# Interface mutations in a nanobody designed against a DUF2283 protein

The target was a DUF2283 domain-containing protein from Methanobacteriaceae, possibly a single domain of it.

Target sequence: MTITNSIEWEYDINGDSMFINEMEPYEYKESIEITDDIILDLDVNNKVVALEILDVSEVFGIEKKYIEQYLESIEADIITTDKLISIKALFTFSLDDESVPKVLDETTENDMGLLIPKTHLTTPAYAK

Starting nanobody sequence, numbered sequentially like the target: EVQLVESGGGLVQAGGSLRLSCVASGIIVENHYMAWYRQPPGNERDWVATIRLSKIYYADSVKGRFTVSRDNAKNTLYLQMNSLEPEDTATYYCWDQRNKIWGQGTLVTVSS

Backbone model:
Amino acid sequence: MTITNSIEWEYDINGDSMFINEMEPYEYKESIEITDDIILDLDVNNKVVALEILDVSEVFGIEKKYIEQYLESIEADIITTDKLISIKALFTFSLDDESVPKVLDETTENDMGLLIPKTHLTTPAYAK
Amino acid sequence: EVQLVESGGGLVQAGGSLRLSCVASGIIVENHYMAWYRQPPGNERDWVATIRLSKIYYADSVKGRFTVSRDNAKNTLYLQMNSLEPEDTATYYCWDQRNKIWGQGTLVTVSS
């Protein structure tokens, strides 16, 4: 069963980081590093409530000053097995009136055997 | 309740050094996106530095002179300021991004 969370996002140009979090209030428990640049936040029930991306301009190959203005939507799927935690995220940017997808597709070991529900994160249809 | 308390400010000669501390309660500093900002007299609050996990970012005006670090045992964020200039005079604030919480600030005055 897939949990679907509507998310909001904020880009911090000063730290070149993007914080993407569930719109409903949640009680943060811990973070999981998928890579050096991709971090998941879990709530107290092991639900994925946030996605954090560091070095955003390098990750997407887009200059810092344009990231907030160009980003149109975010969709992410988090899938966990006994052995692995996987994220596949689609960031859609508007460049020269064309939609340009940027895909993050990363997997790490589920060393702690976390029971994380299958999760879909999406920007709301009415956002911006 | 989340609280950030800055300390270590004071009067220092140009070229001197100070270390600021930000002691946190209600959060674990290691798990948070934290930053230092400063507000020069009569001006807007300016970003100084950000720390998240092992990544640290600095404003161009402070690179090479300022260093951010953490002491996880004391739940404390530090800002080491070297080669201070009069333009570094400001009230320095610690910031926790997740809770959108500022500390009360600590005043640094750099005399020429």
């Amino acid at each position: 069963m897939t949990i679907t969370n509507s998310i909001e996002w904020e880009y911090d140009i000063n730290g070149d980081s993007m914080f993407i979090n569930e719109m409903e209030p949640y009680e943060y428990k811990e973070s999981i590093e998928i890579t050096d640049d991709i971090i998941l936040d879990l709530d107290v029930n092991n639900k994925v409530v946030a996605l954090e991306i560091l070095d955003v301009s390098e990750v997407f190959g887009i200059e810092k000053k344009y990231i907030e203005q160009y980003l149109e939507s975010i969709e992410a799927d988090i899938i966990t097995t006994d052995k692995l935690i996987s994220i596949k995220a689609l960031f859609t940017f508007s460049l020269d009136d064309e939609s340009v997808p940027k895909v993050l597709d990363e997997t790490t070991e589920n060393d702690m055997g976390l029971l994380i529900p299958k999760t879909h994160l999406t920007t709301p249809a009415y956002a911006k | 309740e989340v609280q950030l308390v800055e300390s270590g400010g004071g009067l220092v000669q140009a070229g001197g050094s100070l270390r600021l501390s930000c002691v946190a309660s209600g959060i674990i500093v290691e798990n948070h996106y934290m930053a230092w900002y400063r507000q020069p007299p009569g001006n807007e609050r300016d970003w100084v530095a950000t720390i998240r996990l092992s990544k640290i970012y600095y404003a161009d005006s402070v690179k090479g002179r300022f260093t951010v670090s953490r002491d996880n045992a004391k739940n404390t964020l530090y800002l080491q300021m070297n080669s201070l200039e009069p333009e570094d005079t400001a009230t320095y604030y610690c910031w926790d991004q997740r809770n959108k919480i500022w500390g009360q600030g600590t005043l640094v005055t750099v005399s020429s």

All structures and effects on binding described here came from computational prediction, and none was measured in a laboratory.

## The CDR2 and CDR3 contacts

The first trial changed Y to F at position 57, in the binder's CDR2, where the tyrosine had rested against target G15 and hydrogen-bonded to target D55. The variant was predicted to bind worse than the starting design, which remained the baseline, the best design so far. It could not be placed reliably on the target, so its contacts were unknown. Phenylalanine lacks only the hydroxyl of tyrosine, which suggested that the bond to D55 mattered.

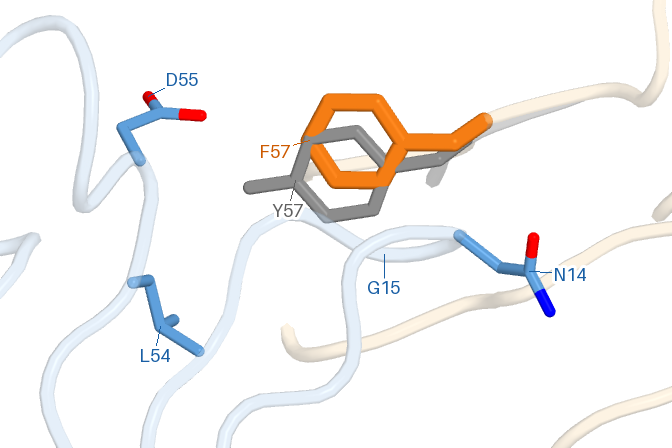
Y to F at binder position 57, with the old side chain in gray, the new one in orange, and target N14, G15, L54 and D55 in blue. Dashes in these pictures mark polar contacts in a single prediction; the discussion ignores those that don't recur across predictions.

Trial 2 combined Y to H at position 57 with R to F at position 98, in CDR3. The tyrosine had contacted target G15 and D55, while the arginine had lain against target Y28 and formed a salt bridge with target D41. This design was predicted to bind better and became the baseline. H57 kept a hydrogen bond to target D55, F98 settled against target F19 and E52, and binder R52 gained a hydrogen bond to target S31 and a salt bridge with D41. Aromatic packing may have been added while R52 took over the charge pairing, although neither mutation could be credited alone.

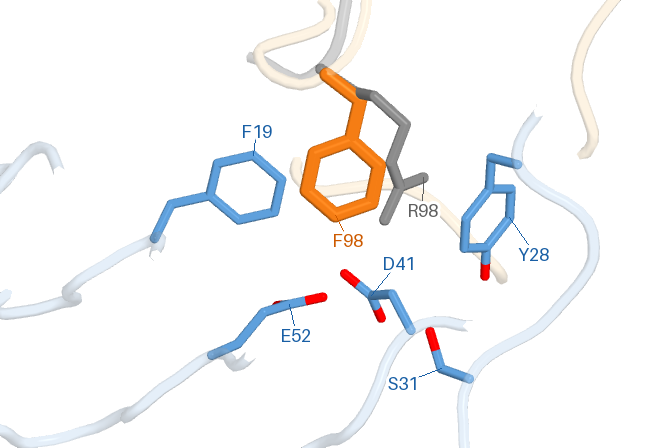
R to F at binder position 98, with target F19, Y28, S31, D41 and E52.

In trial 3, F to Y at position 98 added a hydroxyl to the ring that touched target F19 and E52. Predicted binding was worse, and F98 was kept. The tyrosine met target F19 and Y28 and hydrogen-bonded to target D41 and E52. Both acids already paired with binder R52, so the new bonds may have competed with that pairing or failed to repay the cost of taking a hydroxyl out of water.

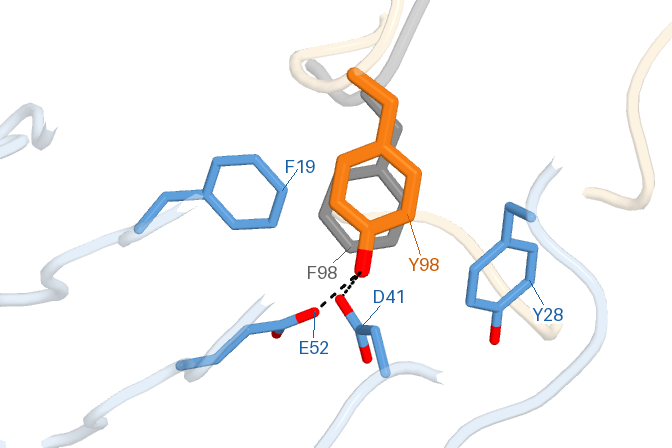
F to Y at binder position 98, beside target F19, Y28, D41 and E52.

Trial 4 changed R to L at position 52, in CDR2. On the target, this arginine had formed salt bridges with D41 and E52, hydrogen-bonded to S31 and leaned on L54. The variant was predicted to bind far worse and was discarded. No dependable binding geometry emerged, but leucine can supply neither charge nor side-chain hydrogen bonds, and it probably left the acidic patch without a partner.

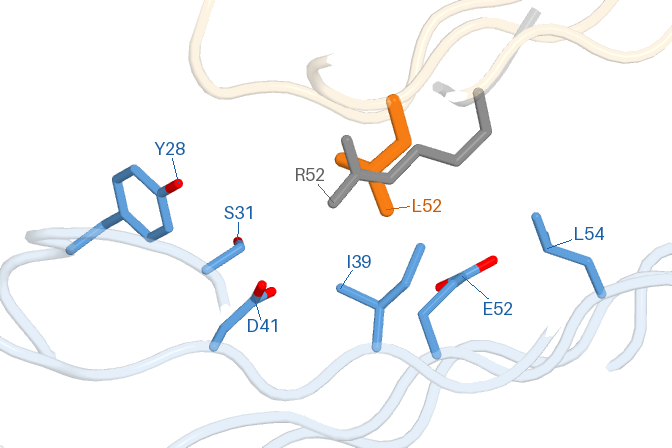
R to L at binder position 52, among target S31, D41, E52 and L54.

## CDR1 and the neighbouring CDR2 positions

Trial 5 introduced N to R at position 31, a CDR1 site in contact with target Y28. The variant was predicted to bind about as well as the baseline, which kept N31. The arginine stayed against target Y28, made a backbone hydrogen bond to it, and also bonded to the backbone of target K29. These additions brought no evident benefit, perhaps because ordering a long, flexible side chain offset them.

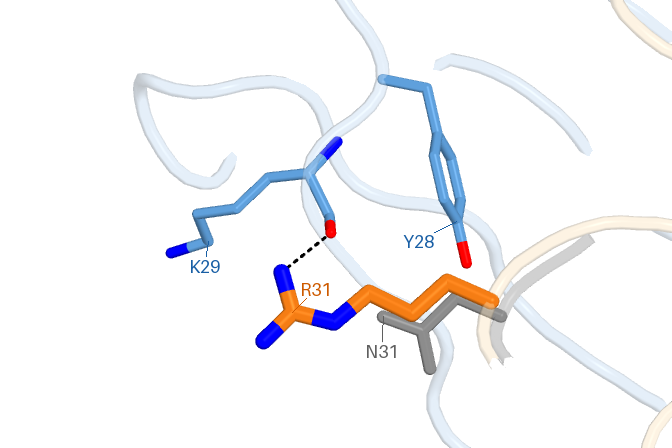
N to R at binder position 31, next to target Y28 and K29.

Trial 6 paired K to R at position 55 with H to K at position 57. Binder K55 had formed salt bridges with target D37 and D55 while touching target D36 and L54, and H57 had hydrogen-bonded to the same D55. Far worse binding was predicted, and neither mutation was retained. The modelled complex was too uncertain to interpret. The new cationic side chains may have fitted poorly around D55, but this trial could not separate their effects.

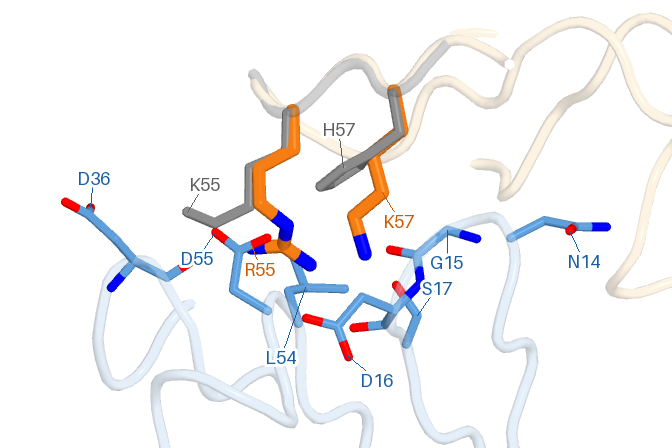
K to R at binder position 55 and H to K at position 57, overlaid on the earlier design's pose, with target G15, D36, L54 and D55.

Trial 7 changed Y to F at position 33, in CDR1, where the tyrosine had hydrogen-bonded to target D12 and rested on target S17. The result was predicted to bind far worse, leaving the baseline unchanged. Phenylalanine touched target S17 and L54 but made no bond to D12. The tyrosine's value therefore appeared to lie largely in its polar tip.

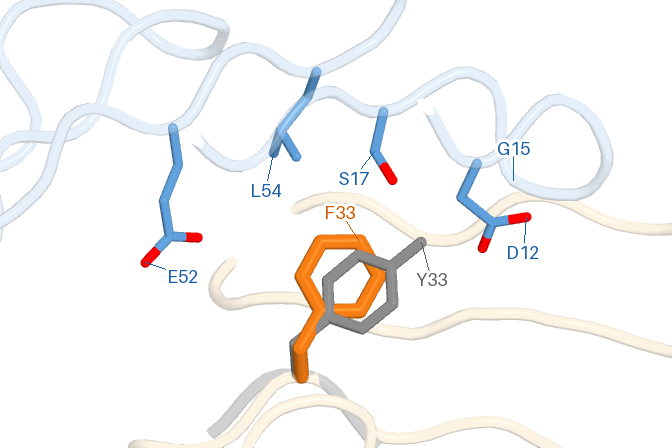
Y to F at binder position 33, with target D12, S17 and L54.

The same tyrosine, with its contacts to target D12 and S17, was mutated in trial 8 from Y to H at position 33. This variant was predicted to bind worse and was set aside. Histidine hydrogen-bonded to target E52 instead, and binder F98 lost its contact with that residue. Binder R52 gained contact with target I39, and binder S54 bonded to target E33, but these gains apparently did not make up for leaving D12 and S17.

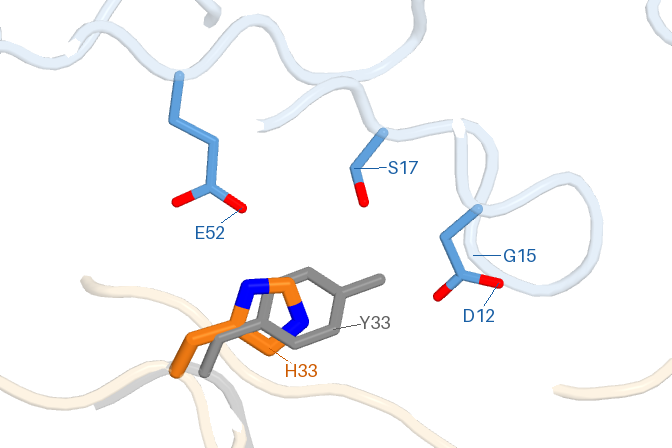
Y to H at binder position 33, near target D12, S17 and E52.

Trial 9 changed L to R at position 53, in CDR2, where leucine had lain against target E33 and I39. The design was predicted to bind better, and R53 was carried forward. Arginine preserved the packing against target E33 and added a salt bridge to it. Elsewhere, binder R52 came to touch target I39, and binder Y33 packed against target D12. A positive side chain with a long aliphatic stem probably suited the glutamate better than a purely nonpolar one.

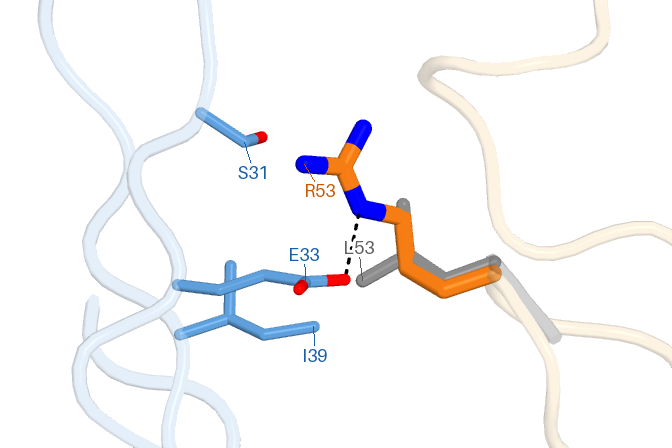
L to R at binder position 53, with target S31, E33 and I39.

## The target strands carrying D12, S17 and F19

Trial 10 introduced Y to W at position 33, replacing a tyrosine that now touched both target D12 and S17 and still hydrogen-bonded to D12. The prediction was for far worse binding, so the mutation was dropped. Tryptophan spread over target S17, M18 and F19 without bonding to D12. A broader ring surface seemed a poor substitute for a well-placed polar group.

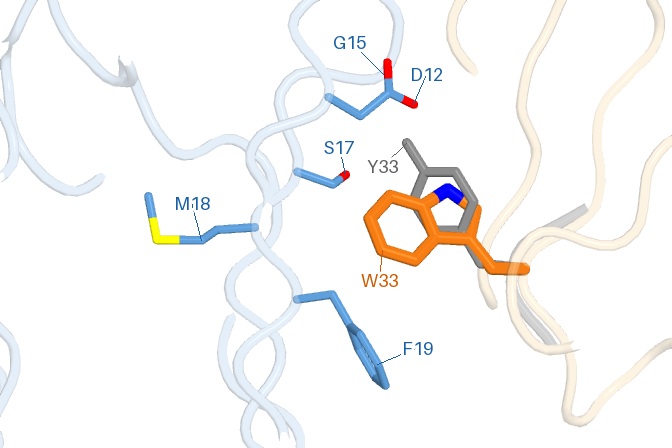
Y to W at binder position 33, alongside target D12, S17, M18 and F19.

Trial 11 repeated Y to F at position 33, now with R53 present and the tyrosine engaging target D12 and S17. Once again the variant was predicted to bind far worse and was not kept. Phenylalanine contacted only target S17, which strengthened the inference that this site needed a hydrogen bond.

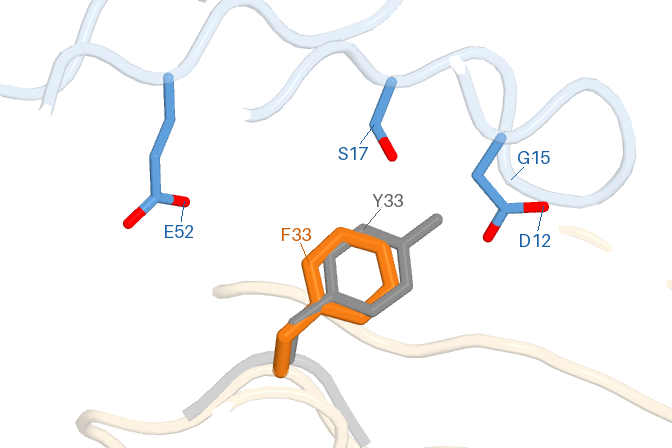
Y to F at binder position 33, with target D12, G15, S17 and E52.

In trial 12, Y to R at position 33 put a positive charge in place of the ring that met target D12 and S17. The design was predicted to bind far worse, and the baseline stood. Its position on the target was uncertain, so no contacts explained the result. Although arginine would be expected to attract D12, it may have been too long to bond well here.

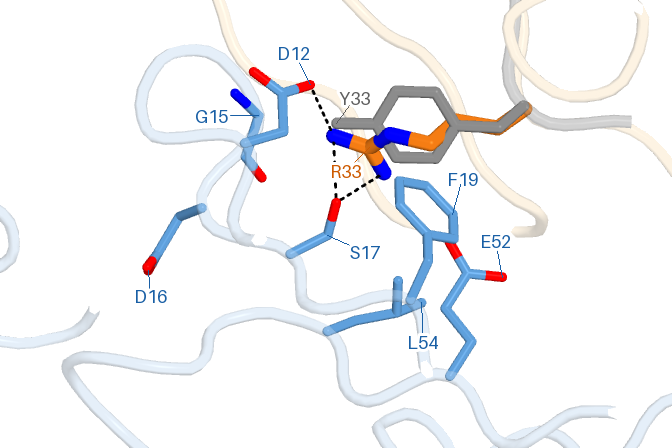
Y to R at binder position 33, among target D12, D16, S17, F19 and E52.

Trial 13 returned to F to Y at position 98, where phenylalanine still lay against target F19 and E52. Worse binding was predicted, and F98 stayed. This time the tyrosine hydrogen-bonded to target Y26 and packed against target Y26 and Y28, giving up F19. Two different sets of tyrosine contacts had thus fared poorly, suggesting that the site beside F19 preferred a ring without a hydroxyl.

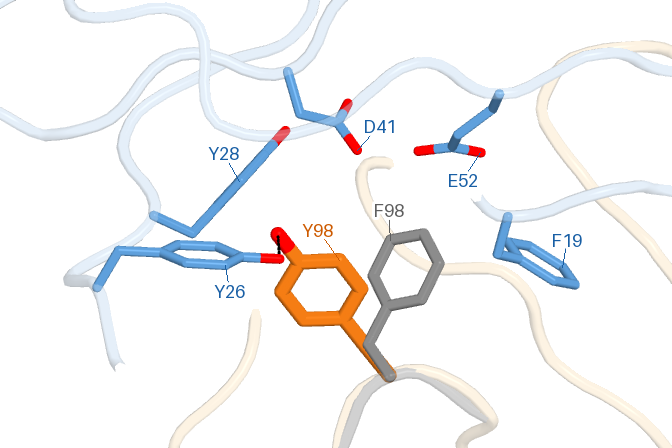
F to Y at binder position 98, with target F19, Y26, Y28 and E52.

Trial 14 changed Y to E at position 33, exchanging the tyrosine that bonded to target D12 and touched target S17 for an acid. This variant was predicted to bind better and became the baseline. Binder E33 hydrogen-bonded to target S17, but it also sat near the like charge of target D12, and binder Q97 lost a hydrogen bond to target E10. The contacts did not fully explain the improvement. One reading consistent with all the variants was that position 33 needed a hydrogen bond to D12 or S17, with or without a ring.

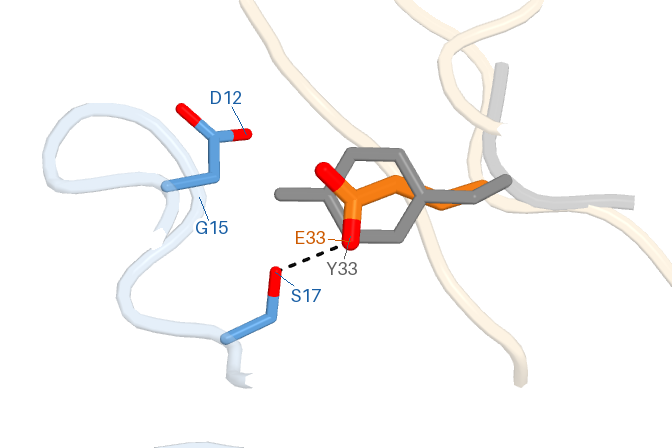
Y to E at binder position 33, beside target D12, G15 and S17.

## The acidic residues facing CDR2

Trial 15 combined R to Y at position 53 with K to R at position 55. Binder R53 had packed and formed a salt bridge with target E33, while K55 had bridged target D37 and D55 and touched target D36 and L54. The double mutant was predicted to bind far worse and was rejected. It had no reliable placement on the target. Tyrosine could not have kept the salt bridge, but its share of the loss remained unknown.

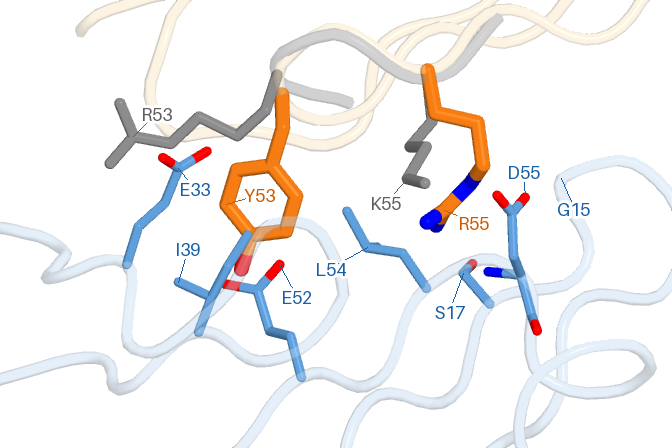
R to Y at binder position 53 and K to R at position 55, overlaid on the earlier design's pose, with target E33, I39, L54 and D55.

Trial 16 made K to R at position 55 alone, replacing the lysine held between target D37 and D55. Despite the conserved charge, it was predicted to bind far worse, and K55 was retained. The complex could not be modelled with confidence, but the broad guanidinium group may not have fitted where lysine's compact amine did. This mutation could by itself have accounted for trials 6 and 15, which therefore said little about the mutations accompanying it.

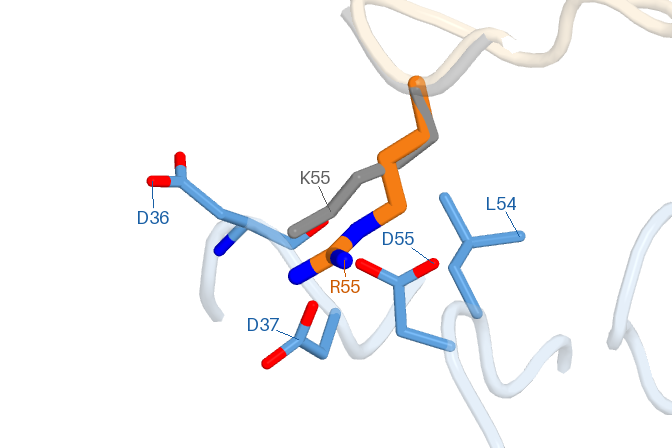
K to R at binder position 55, overlaid on the earlier design's pose, with target D36, D37, L54 and D55.

## The interface as a whole

The best design was that of trial 14, carrying Y to E at position 33, L to R at position 53, Y to H at position 57 and R to F at position 98. It was predicted to bind far better than the starting nanobody, with a confidently modelled interface.

Final sequence: EVQLVESGGGLVQAGGSLRLSCVASGIIVENHEMAWYRQPPGNERDWVATIRRSKIHYADSVKGRFTVSRDNAKNTLYLQMNSLEPEDTATYYCWDQFNKIWGQGTLVTVSS

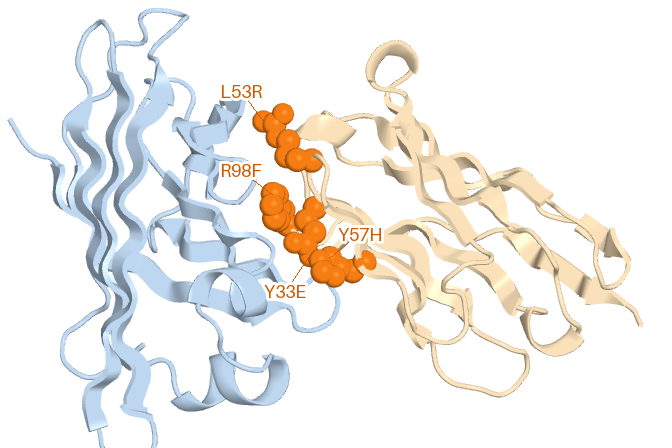
The whole final complex, with the target in pale blue, the binder in pale orange and the side chains that differ from the start as orange spheres.

The predictions favored a positively charged CDR2 matched to the target's acids: binder R52 with target E52, R53 with target E33, and K55 with target D37 and D55. They also favored a hydrogen-bonding ring at position 57 facing target D55, and phenylalanine at position 98 against target F19, although H57 and F98 were only introduced together. At position 33, glutamate bonded to target S17 did best, followed by tyrosine. Binder N31 met target Y28 and tolerated arginine. Binder W47, T50, Q97 and K100 contacted target N14, G15, D12 and E10 respectively, but were never varied.

The changes to avoid, according to the predictions, were leucine at position 52, arginine at 55, phenylalanine at 57, tyrosine at 98, and phenylalanine, tryptophan, arginine or, less severely, histidine at 33. Overall, they favored exact placement of charged and polar groups over chemical similarity or additional contacts.